# Reviewing a minibinder against a cysteine-rich domain-containing protein

The surface that this binder covers on its target, a cysteine-rich domain-containing protein, centres on an exposed strand. To one side lie the helices near the target's amino terminus. To the other lie a proline-phenylalanine patch and a helical face rich in nonpolar side chains. The target sequence may represent just one domain of the protein.

Target sequence: MMAVQNINTLNMYNVKKIVTTCPHCFNTLKNEYPALGGHFEVIHHSQYLQELINNGKLTVQGGEFRGKKITYHDSCYMGRANGIYEAPRDVLTALDADLVELKRCRTTGLCCGAGGAQMFKEDEKGDKRINTERAEEILETDATIVAANCPFCITMLQDGMKAKDKQDDIMVYDLSEMIVKGNNW

Starting minibinder, 91 residues: ASPIIPFLYPNAPGEAIIVVPPPDDDDPPPIIRIPNPDPPPPNTPVGEAAFRVSEKGLKEVIEEEEDPKKKERLKKALELQREAYEEGRRA

Modelled complex:
């Protein structure tokens, strides 16, 4: 049982706070480990970035993203599963992006369908139609960049843009990538 | 009581590397390796960017820390984070 072993290891080293880059790991560590005795403060990297920026511990500039029309895709495990909507948007605001919301966002957002929905078993796999639907919503905006903070969502959004022959017109980035690019780090 | 940032690196399939701050003693903590509970898809671009941003943030926390022992623990944590990232890249 990997979770019990992980909990024992983390407790042996007195780990209290965990930062993850993947909302799937975030949800597992935050919401599933407590039933097995694993009690950790778990935050997603976008929440960590929001905290650092808000406290003056990280100064960022928008660089190439200043004034660009950028849309944001809410992942299932950040949004509907855990109610985290503002941290990613605050990071985008710190880059001076011109945020354009998708038609279905926040509580009405589409799941990418990759590993994120498997726990509920209503659809066992990511649906290629869902990728296409999300791609069409993005293309209905004036945005040329889609921000996300889930590796699964990034892959599926890139596949959606490729299916529409837009992979060269619409870029898909993780929030951390945008910060690095905007600040030339 | 310092802000401690164990970090799961998505580029190490089947493993996550957790860096913990040094305890209040002379020995640095080991690099902790656990299986990644939900491994990301291969070839995602997140790992290097997340590392660089986290590195910048940790450097600022270190610079503002006034307690010399806590500051040294944070510097060691940064070194371990860099080692963990580089090891994950080579795997």
């Amino acid at each position: 049982m990997m979770a019990v072993q992980n909990i024992n290891t983390l407790n042996m080293y007195n780990v209290k706070k965990i930062v993850t880059t993947c909302p799937h790991c975030f949800n597992t560590l935050k919401n599933e480990y407590p039933a097995l005795g694993g009690h950790f403060e778990v935050i997603h990297h976008s929440q960590y970035l929001q905290e650092l920026i808000n406290n003056g511990k990280l100064t960022v500039q928008g660089g190439e993203f200043r004034g660009k029309k950028i849309t944001y895709h809410d992942s299932c495990y950040m949004g509907r599963a855990n109610g985290i909507y503002e941290a990613p948007r605050d990071v985008l605001t710190a880059l001076d992006a011109d945020l354009v919301e998708l038609k279905r966002c926040r509580t009405t957002g589409l799941c990418c369908g990759a590993g994120g929905a498997q726990m509920f078993k209503e659809d066992e796999k990511g649906d290629k139609r869902i990728n296409t639907e999300r791609a069409e919503e993005i293309l209905e905006t004036d945005a040329t960049i889609v921000a996300a903070n889930c590796p699964f969502c990034i892959t599926m959004l890139q596949d959606g843009m490729k299916a529409k022959d837009k992979q060269d017109d619409i870029m898909v980035y993780d929030l951390s990538e945008m910060i690095v690019k905007g600040n030339n780090w | 009581a310092s802000p401690i940032i164990p970090f799961l690196y998505p580029n190490a399939p089947g493993e996550a590397i957790i860096v913990v701050p040094p305890p209040d003693d002379d020995d640095p903590p080991p690099i902790i390796r656990i299986p990644n509970p939900d491994p990301p898809p291969p070839n995602t671009p997140v790992g290097e960017a997340a590392f660089r941003v986290s590195e910048k943030g940790l450097k600022e926390v270190i610079e503002e820390e006034e307690d010399p022992k806590k500051k040294e623990r944070l510097k060691k944590a940064l070194e371990l984070q860099r080692e963990a990232y580089e090891e994950g890249r080579r795997a």

All structures and effects on binding described here are computed predictions, not measurements.

At the start, binder P6 and L8 form backbone hydrogen bonds with target V19. Binder P30, I32 and I34 cover the target helix bearing N6, T9 and Y13, and a proline-rich binder loop crosses target H24, P151 and F152. The binder's first helix runs from target E177 toward K57. Each trial alters the current lead, initially this design, and is compared with it. Changes always refer to binder residues.

## Trial 1: P40K/T44Q

Binder P40 and T44, both in the loop before the first helix, rest against target P151. With lysine and glutamine in their places, the modelled interface is about the same, and neither is kept.

Binder K40 reaches target H24 and F152, while Q44 finds no lasting partner and nearby prolines lose contacts. The gains and losses may simply cancel.

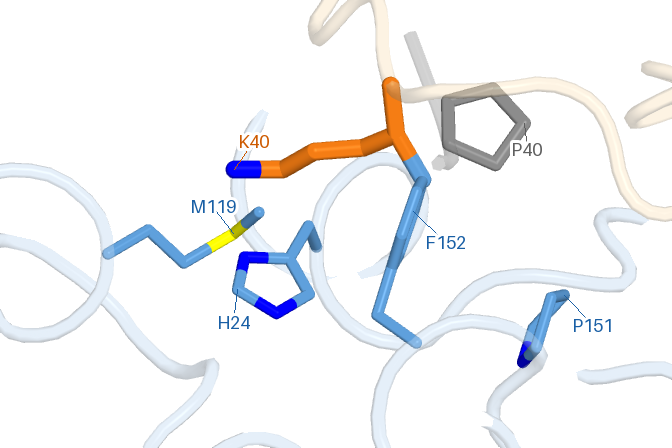
P40K beside target H24, P151 and F152, with the old side chain gray, the new one orange and target residues blue. In every panel, a dashed line is a polar contact in that particular model; the text follows the consensus of the predictions, so the two can differ.

## Trial 2: L8E/P30I

Binder L8, in the first strand, pairs its backbone with target V19, and loop residue P30 lies against target Y13. The modelled interface deteriorates, so the starting design stays.

No reliable binding position emerges, leaving no new contacts to interpret. A charge beside the largely nonpolar target strand is a plausible cause, though P30I may contribute.

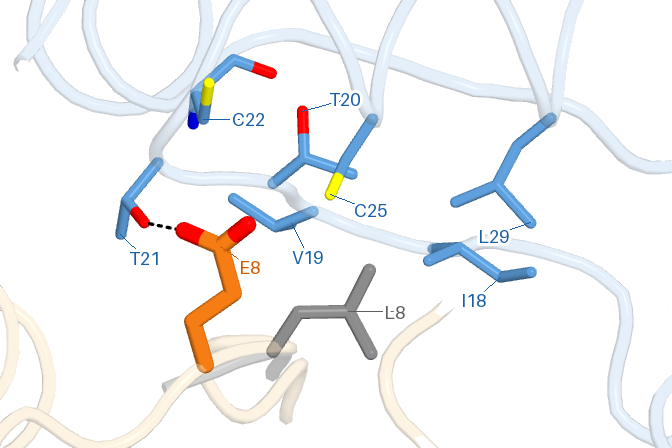
L8E beside target I18, V19, T20 and T21.

## Trial 3: L8V/G57L

Binder L8 bonds to the backbone of target V19, while G57, in the first helix, only grazes target Y48, L52, K57 and L58. The modelled interface improves, and both changes enter the current lead.

Binder L57 now leans on target Y48, whereas V8 has no consistent contact. Elsewhere, binder P29 replaces P30 against target Y13, and binder D38 gains a hydrogen bond to target T28. Leucine probably fills space that glycine leaves empty and steadies the helix, but its effect cannot be separated from valine's.

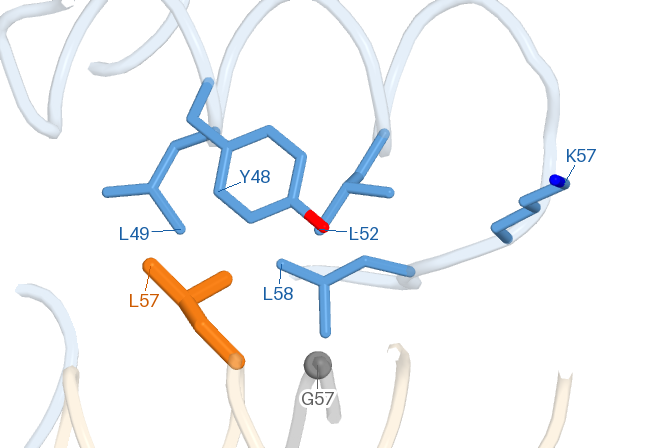
G57L among target Y48, L49, L52, K57 and L58.

## Trial 4: F7Y/A50L/R52E

Binder loop residue F7 brushes target V19. In the first helix, A50 meets target T21 and R52 meets target V180. Here the modelled interface deteriorates sharply, and the changes are dropped.

Binder Y7 holds no stable contact, L50 extends across target T21, H45 and S176, and E52 stays on target V180. Leucine may crowd its site, since binder V53 leaves target S176, but the added hydroxyl and the charge reversal are also suspects.

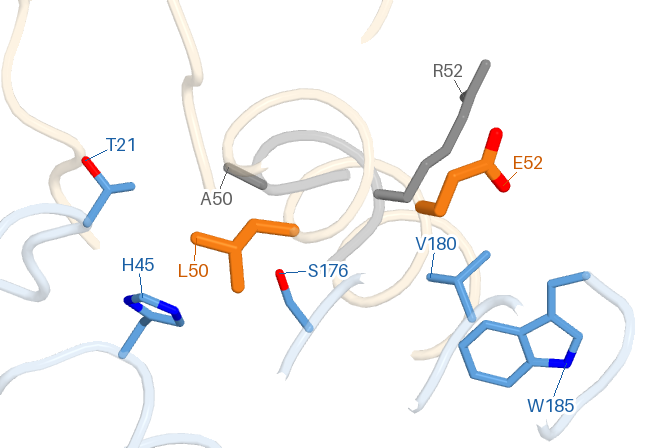
A50L and R52E with target T21, H45, S176, V180 and W185.

## Trial 5: V20T/L57F

Binder loop residue V20 touches target Y13, and L57 touches target Y48. Replacing them makes the modelled interface deteriorate, so the current lead stands.

Binder T20 only skims target V15. Binder F57 turns to target L52 and K57, and the salt bridge from binder E64 to that lysine disappears. Both positions give up a tyrosine partner, which may account for the decline.

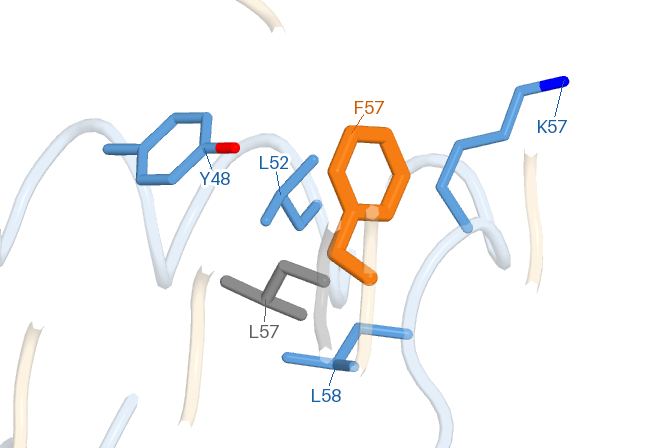
L57F near target Y48, L52 and K57, with the old binder laid onto the new pose.

## Trial 6: I32M/I34Q/A50V

In the binder's third strand, I32 covers target Y13 and I34 covers target N6 and T9. Binder A50 sits against target T21. The modelled interface deteriorates, and nothing is carried forward.

The binder shifts, bringing M32 to target N6 and L10 and Q34 to target C25, while V50 stays at target T21. Losing two strand-favoring isoleucines may loosen this nonpolar patch.

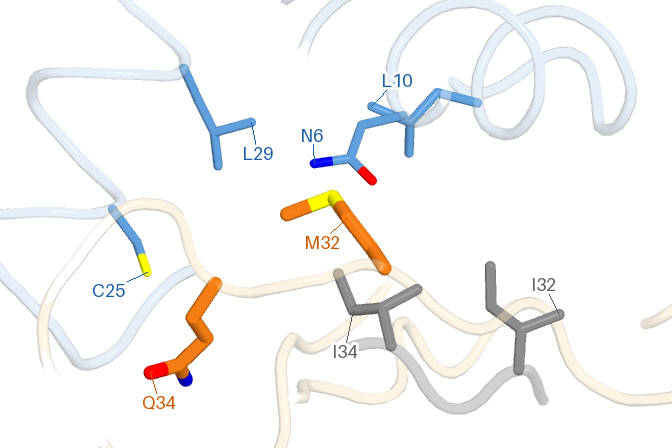
I34Q and I32M near target N6, L10, C25 and L29, with the old binder superposed on the new pose.

## Trial 7: P29K/P40L

These binder loop prolines contact target Y13 and P151, respectively. A large deterioration of the modelled interface follows, and both prolines are retained.

Binder K29 has no settled partner, while L40 touches target C22 and P151. The pose moves, separating binder L57 from target Y48 and breaking the salt bridge to target K57. Proline restricts the backbone, so looser loops could explain these distant effects.

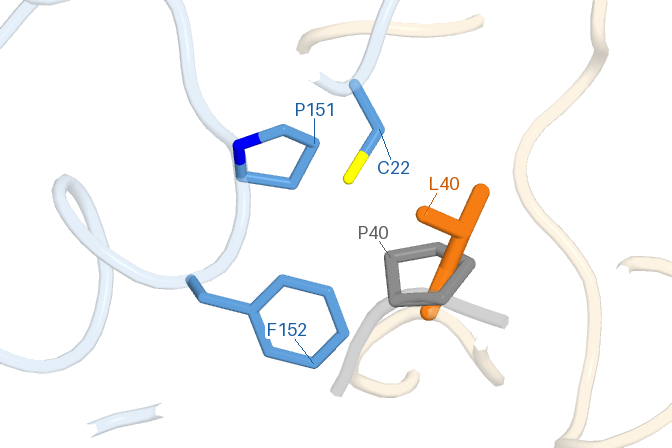
P40L beside target C22, P151 and F152.

## Trial 8: P23R/I32V/E60V

Binder loop residue P23 has no regular contact, I32 lies on target Y13, and helical E60 lightly touches target L52 and K57. The modelled interface improves, making this the current lead.

Binder R23 grazes target M12, Y13 and N14, while V32 keeps target Y13 and adds T9. Binder V60 settles against target L52, and binder K56 gains target L58. Valine plausibly suits that leucine surface better than glutamate does, although the three changes share the credit.

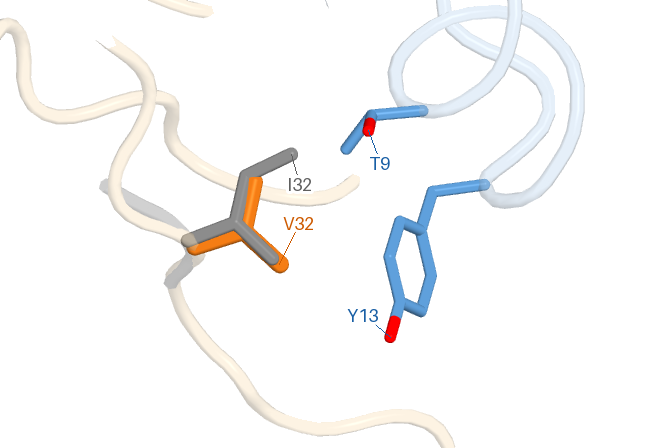
I32V beside target T9 and Y13.

## Trial 9: P3G/D38K

Near the binder's amino terminus, P3 brushes target K17. Loop residue D38 hydrogen-bonds to target H24 and lies against it and C25. The modelled interface holds roughly level, and the current lead stays.

Binder G3 skims target N14 and K16, and K38 moves to target F152. In the shifted pose, binder V8 gains target T20 and C25, but binder P28, P29 and V32 leave target Y13. This looks like an even trade between patches.

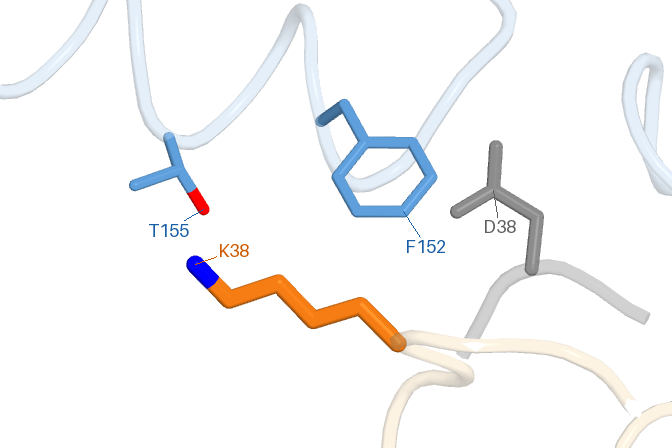
D38K near target F152 and T155, with the old binder laid onto the new pose.

## Trial 10: D38K/A84Q

Binder D38 again starts at target H24 and C25, while A84, in the second helix, has no persistent target contact. There is no appreciable change in the modelled interface, and the pair is set aside.

Binder K38 again finds target F152, perhaps by laying its aliphatic stem on the ring, and Q84 remains unengaged. Binder V8 again gains as the loop at target Y13 loses, suggesting that the shared D38K drives this shift.

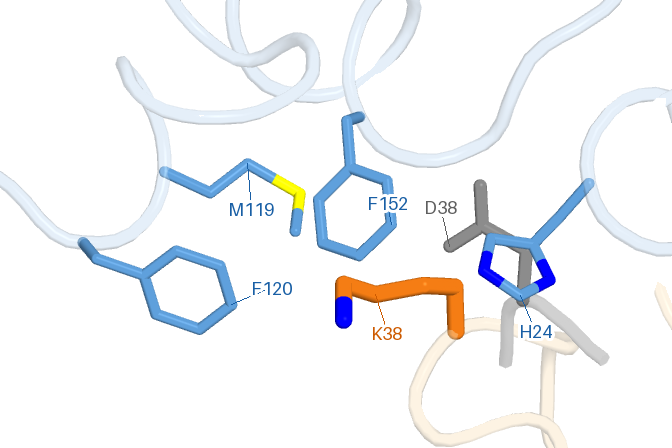
D38K near target H24, M119, F120 and F152, with the old binder overlaid on the new pose.

## Trial 11: P21L/P29A/P39T/A49M

In the binder's loops, P21 contacts target V15, P29 contacts target Y13, and P39 grazes target F152. Helical A49 sits against target S176 and E177. The modelled interface deteriorates, and all four changes are discarded.

None of the proline replacements holds a contact, and binder M49 lies at target P151 and I154 in a displaced pose. Methionine may be too long for alanine's site, and the loops may also lose useful rigidity.

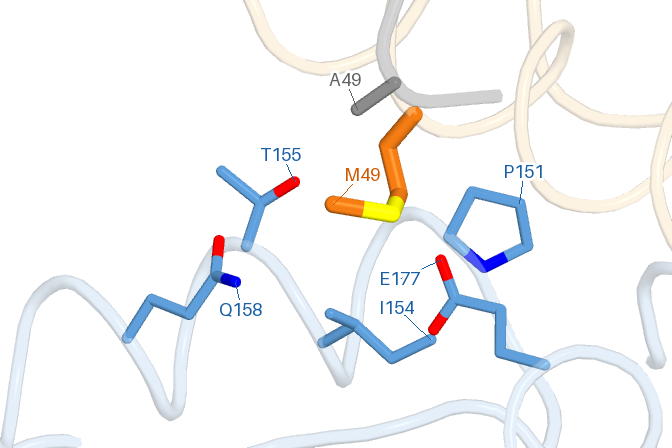
A49M near target P151, I154 and E177, with the old binder superposed on the new pose.

## Trial 12: Y9F/D38K/A50M/A84Q

Binder Y9, in the first strand, brushes target T21, against which A50 also rests. Binder D38 engages target H24 and C25, and A84 has no regular partner. With these changes the modelled interface improves, and all four join the current lead.

Binder F9 grazes target T21 and C22, K38 meets target F152, M50 stays on target T21, and Q84 remains free. As the pose shifts, binder F7 gains target Y48, and V8 gains target T20 and a backbone hydrogen bond to target T21.

Because D38K/A84Q alone is neutral, the benefit likely requires Y9F, A50M or both. Their own contacts hardly change, so they may act by helping the strands pair.

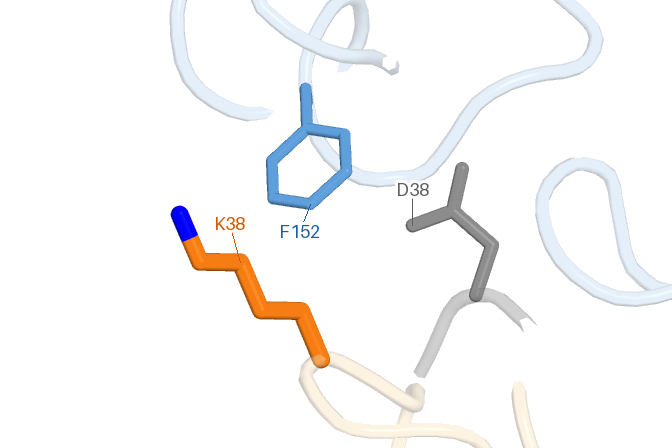
D38K beside target F152, with the old binder laid onto the new pose.

## Trial 13: F7E/P10A/P35D/V60I

Binder F7 spans target V19 and Y48, P10 meets target C22, and V60 meets target L52. Binder P35 touches target M2 and bonds through its backbone to target H24. The modelled interface deteriorates, leaving the current lead in place.

In a shifted pose, binder E7 only skims target K17 through V19, and A10 grazes target T21. Binder D35 keeps target M2 but bonds to N6 instead, while I60 adds target L58. Binder V8 loses a hydrogen bond to target T21, so weaker support for the strand is a reasonable explanation.

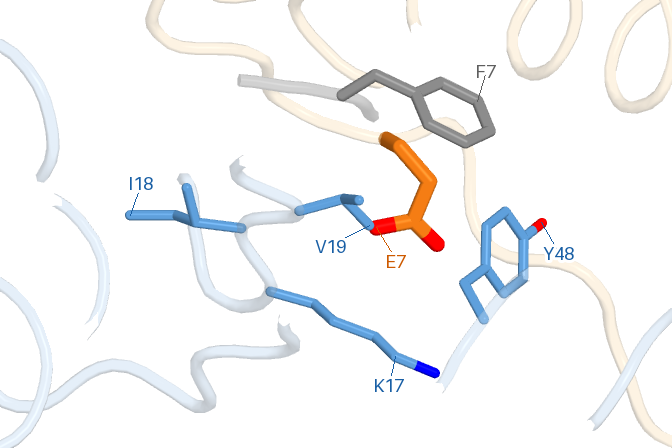
F7E near target K17, I18, V19 and Y48, with the old binder overlaid on the new pose.

## Trial 14: A16L/R23Q/P45L

Binder A16, in the second strand, grazes target C22 and C25. R23 lies against target Y13, and P45, opening the first helix, brushes target E177. The modelled interface is essentially unchanged, and none is adopted.

Binder L16, Q23 and L45 make only faint contact with target C25, N14 and E177, respectively. The pose shifts and binder P6 loses its bond to target V19, but binder I4 may compensate by reaching target K17, V19 and Y48.

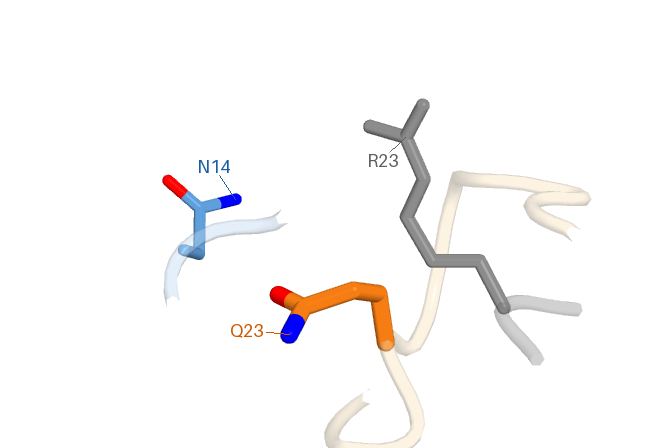
R23Q beside target N14, with the old binder superposed on the new pose.

## Trial 15: D27E/N36Q/L57F/V61E

In the binder's loops, D27 has no lasting contact and N36 touches target C25. On its helix, L57 covers target Y48 and L49, and V61 also meets target Y48. The result is a deterioration of the modelled interface, and the set is dropped.

Binder E27 stays free and Q36 keeps target C25. In the altered pose, binder F57 moves to target L52 and K57, and E61 forms a salt bridge with that lysine. As in trial 5, phenylalanine abandons target Y48, and the new charge pair apparently cannot make up for the lost packing.

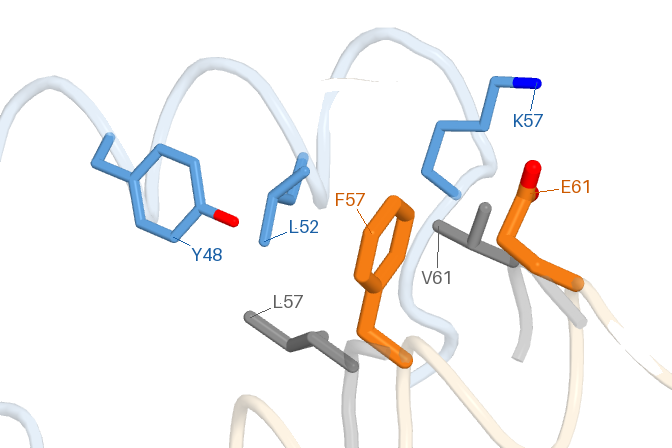
L57F and V61E near target Y48, L52 and K57, with the old binder laid onto the new pose.

## Trial 16: V8P/M50A

Binder V8 pairs with the backbone of target V19 and T21 and nestles against target T20 and C25. Binder M50 touches target T21. The modelled interface deteriorates severely, and neither change survives.

Binder A50 still reaches target T21, but P8 has no steady contact, the pose shifts, and binder P6 loses its bond to target V19. Proline lacks the amide hydrogen used in strand pairing, making V8P the likelier cause, though it is not tested alone.

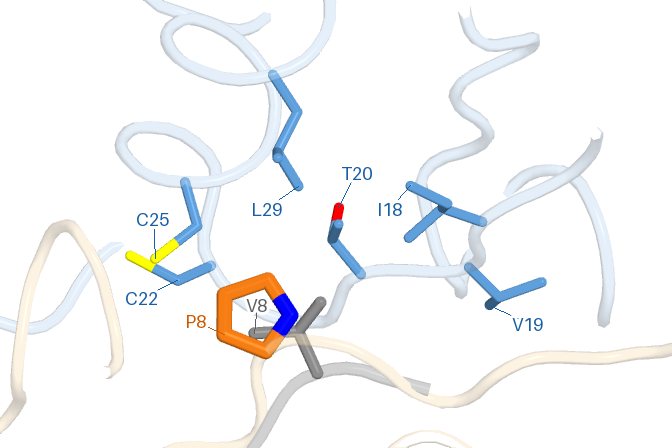
V8P beside target V19, T20, C22 and C25.

## Trial 17: I5L/D27S

Binder I5 rests on target K17, while D27 has no regular partner. These loop changes cause the modelled interface to deteriorate and are not kept.

Neither new residue holds a contact, and binder V8 loses a hydrogen bond to target T21. Isoleucine's branching near the backbone may help align the adjoining strand, although an effect of D27S cannot be excluded.

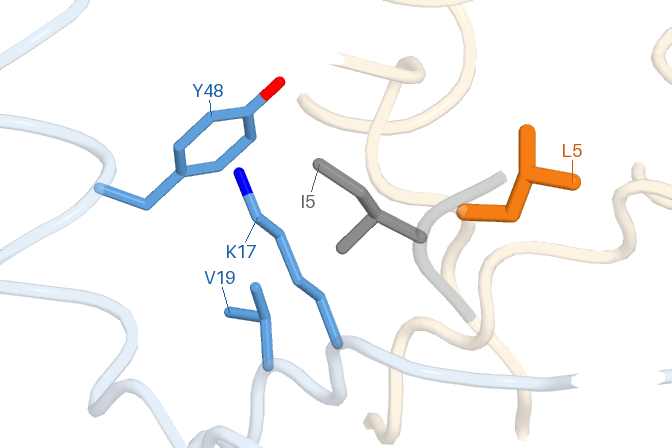
I5L near target K17, V19 and Y48.

## Trial 18: F7V/E64F

Binder F7 bridges target V19 and Y48, and helical E64 lies against target K57. The modelled interface deteriorates, so the current lead remains.

Binder F64 keeps target K57, but V7 only grazes target V19. The pose moves, and binder V8 loses target T20, C25 and a hydrogen bond to T21. Valine is probably too short to span the space that phenylalanine fills.

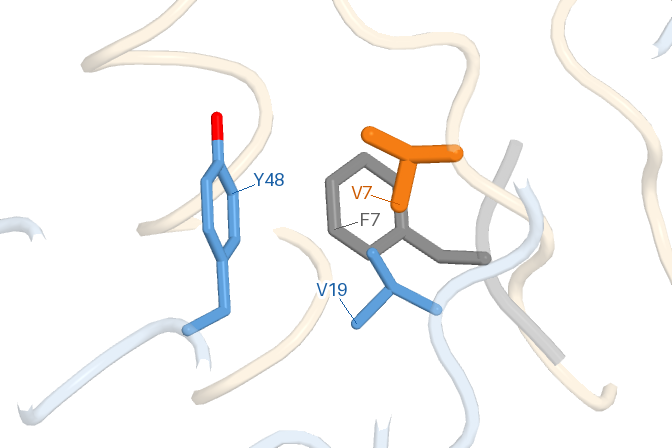
F7V beside target V19 and Y48.

## The design with L8V/Y9F/P23R/I32V/D38K/A50M/G57L/E60V/A84Q

The best design comes from trial 12 and includes the changes from trials 3 and 8. Its modelled interface is greatly improved over the start and is predicted with confidence.

Final sequence: ASPIIPFVFPNAPGEAIIVVPPRDDDDPPPIVRIPNPKPPPPNTPVGEAMFRVSEKLLKVVIEEEEDPKKKERLKKALELQREQYEEGRRA

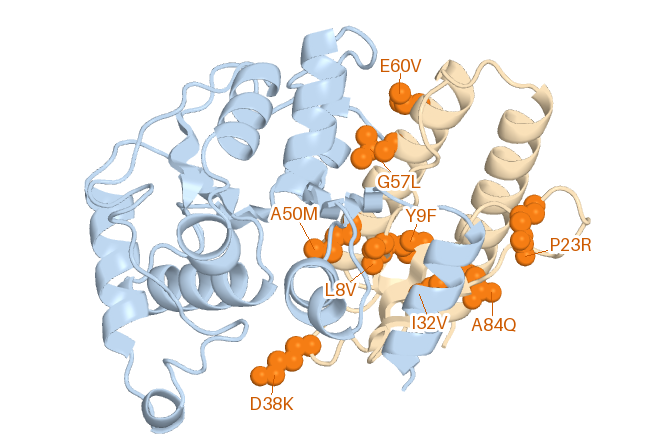
The final complex, with the target pale blue, the binder pale orange and side chains that differ from the start as orange spheres.

## What this target wants from a binder

The predictions favor backbone pairing with target V19 and T21, supplied by binder P6 and V8. Position 8 appears to need a nonpolar residue with a free amide hydrogen. Beside it, the favored arrangement has binder I5 on target K17 and binder F7 spanning target V19 and Y48.

Along the first helix, the predictions favor aliphatic residues: binder L57 and V61 at target Y48, V60 at target L52, and a small A49 at target S176 and E177. Binder M50 and V53 cover target T21. On the other flank, branched nonpolar V20, V32 and I34 of the binder cover target Y13, T9, L10 and C25, while binder P40 rests on target P151. Binder K38 reaches target F152 but shows no independent benefit.

Every trial combines changes, so these preferences remain inferences. With that caveat, the predictions argue against designs with proline or glutamate at binder position 8, replacement of F7 or I5, phenylalanine at 57, a bulky residue at 49, or polar residues at 20, 34 and 61.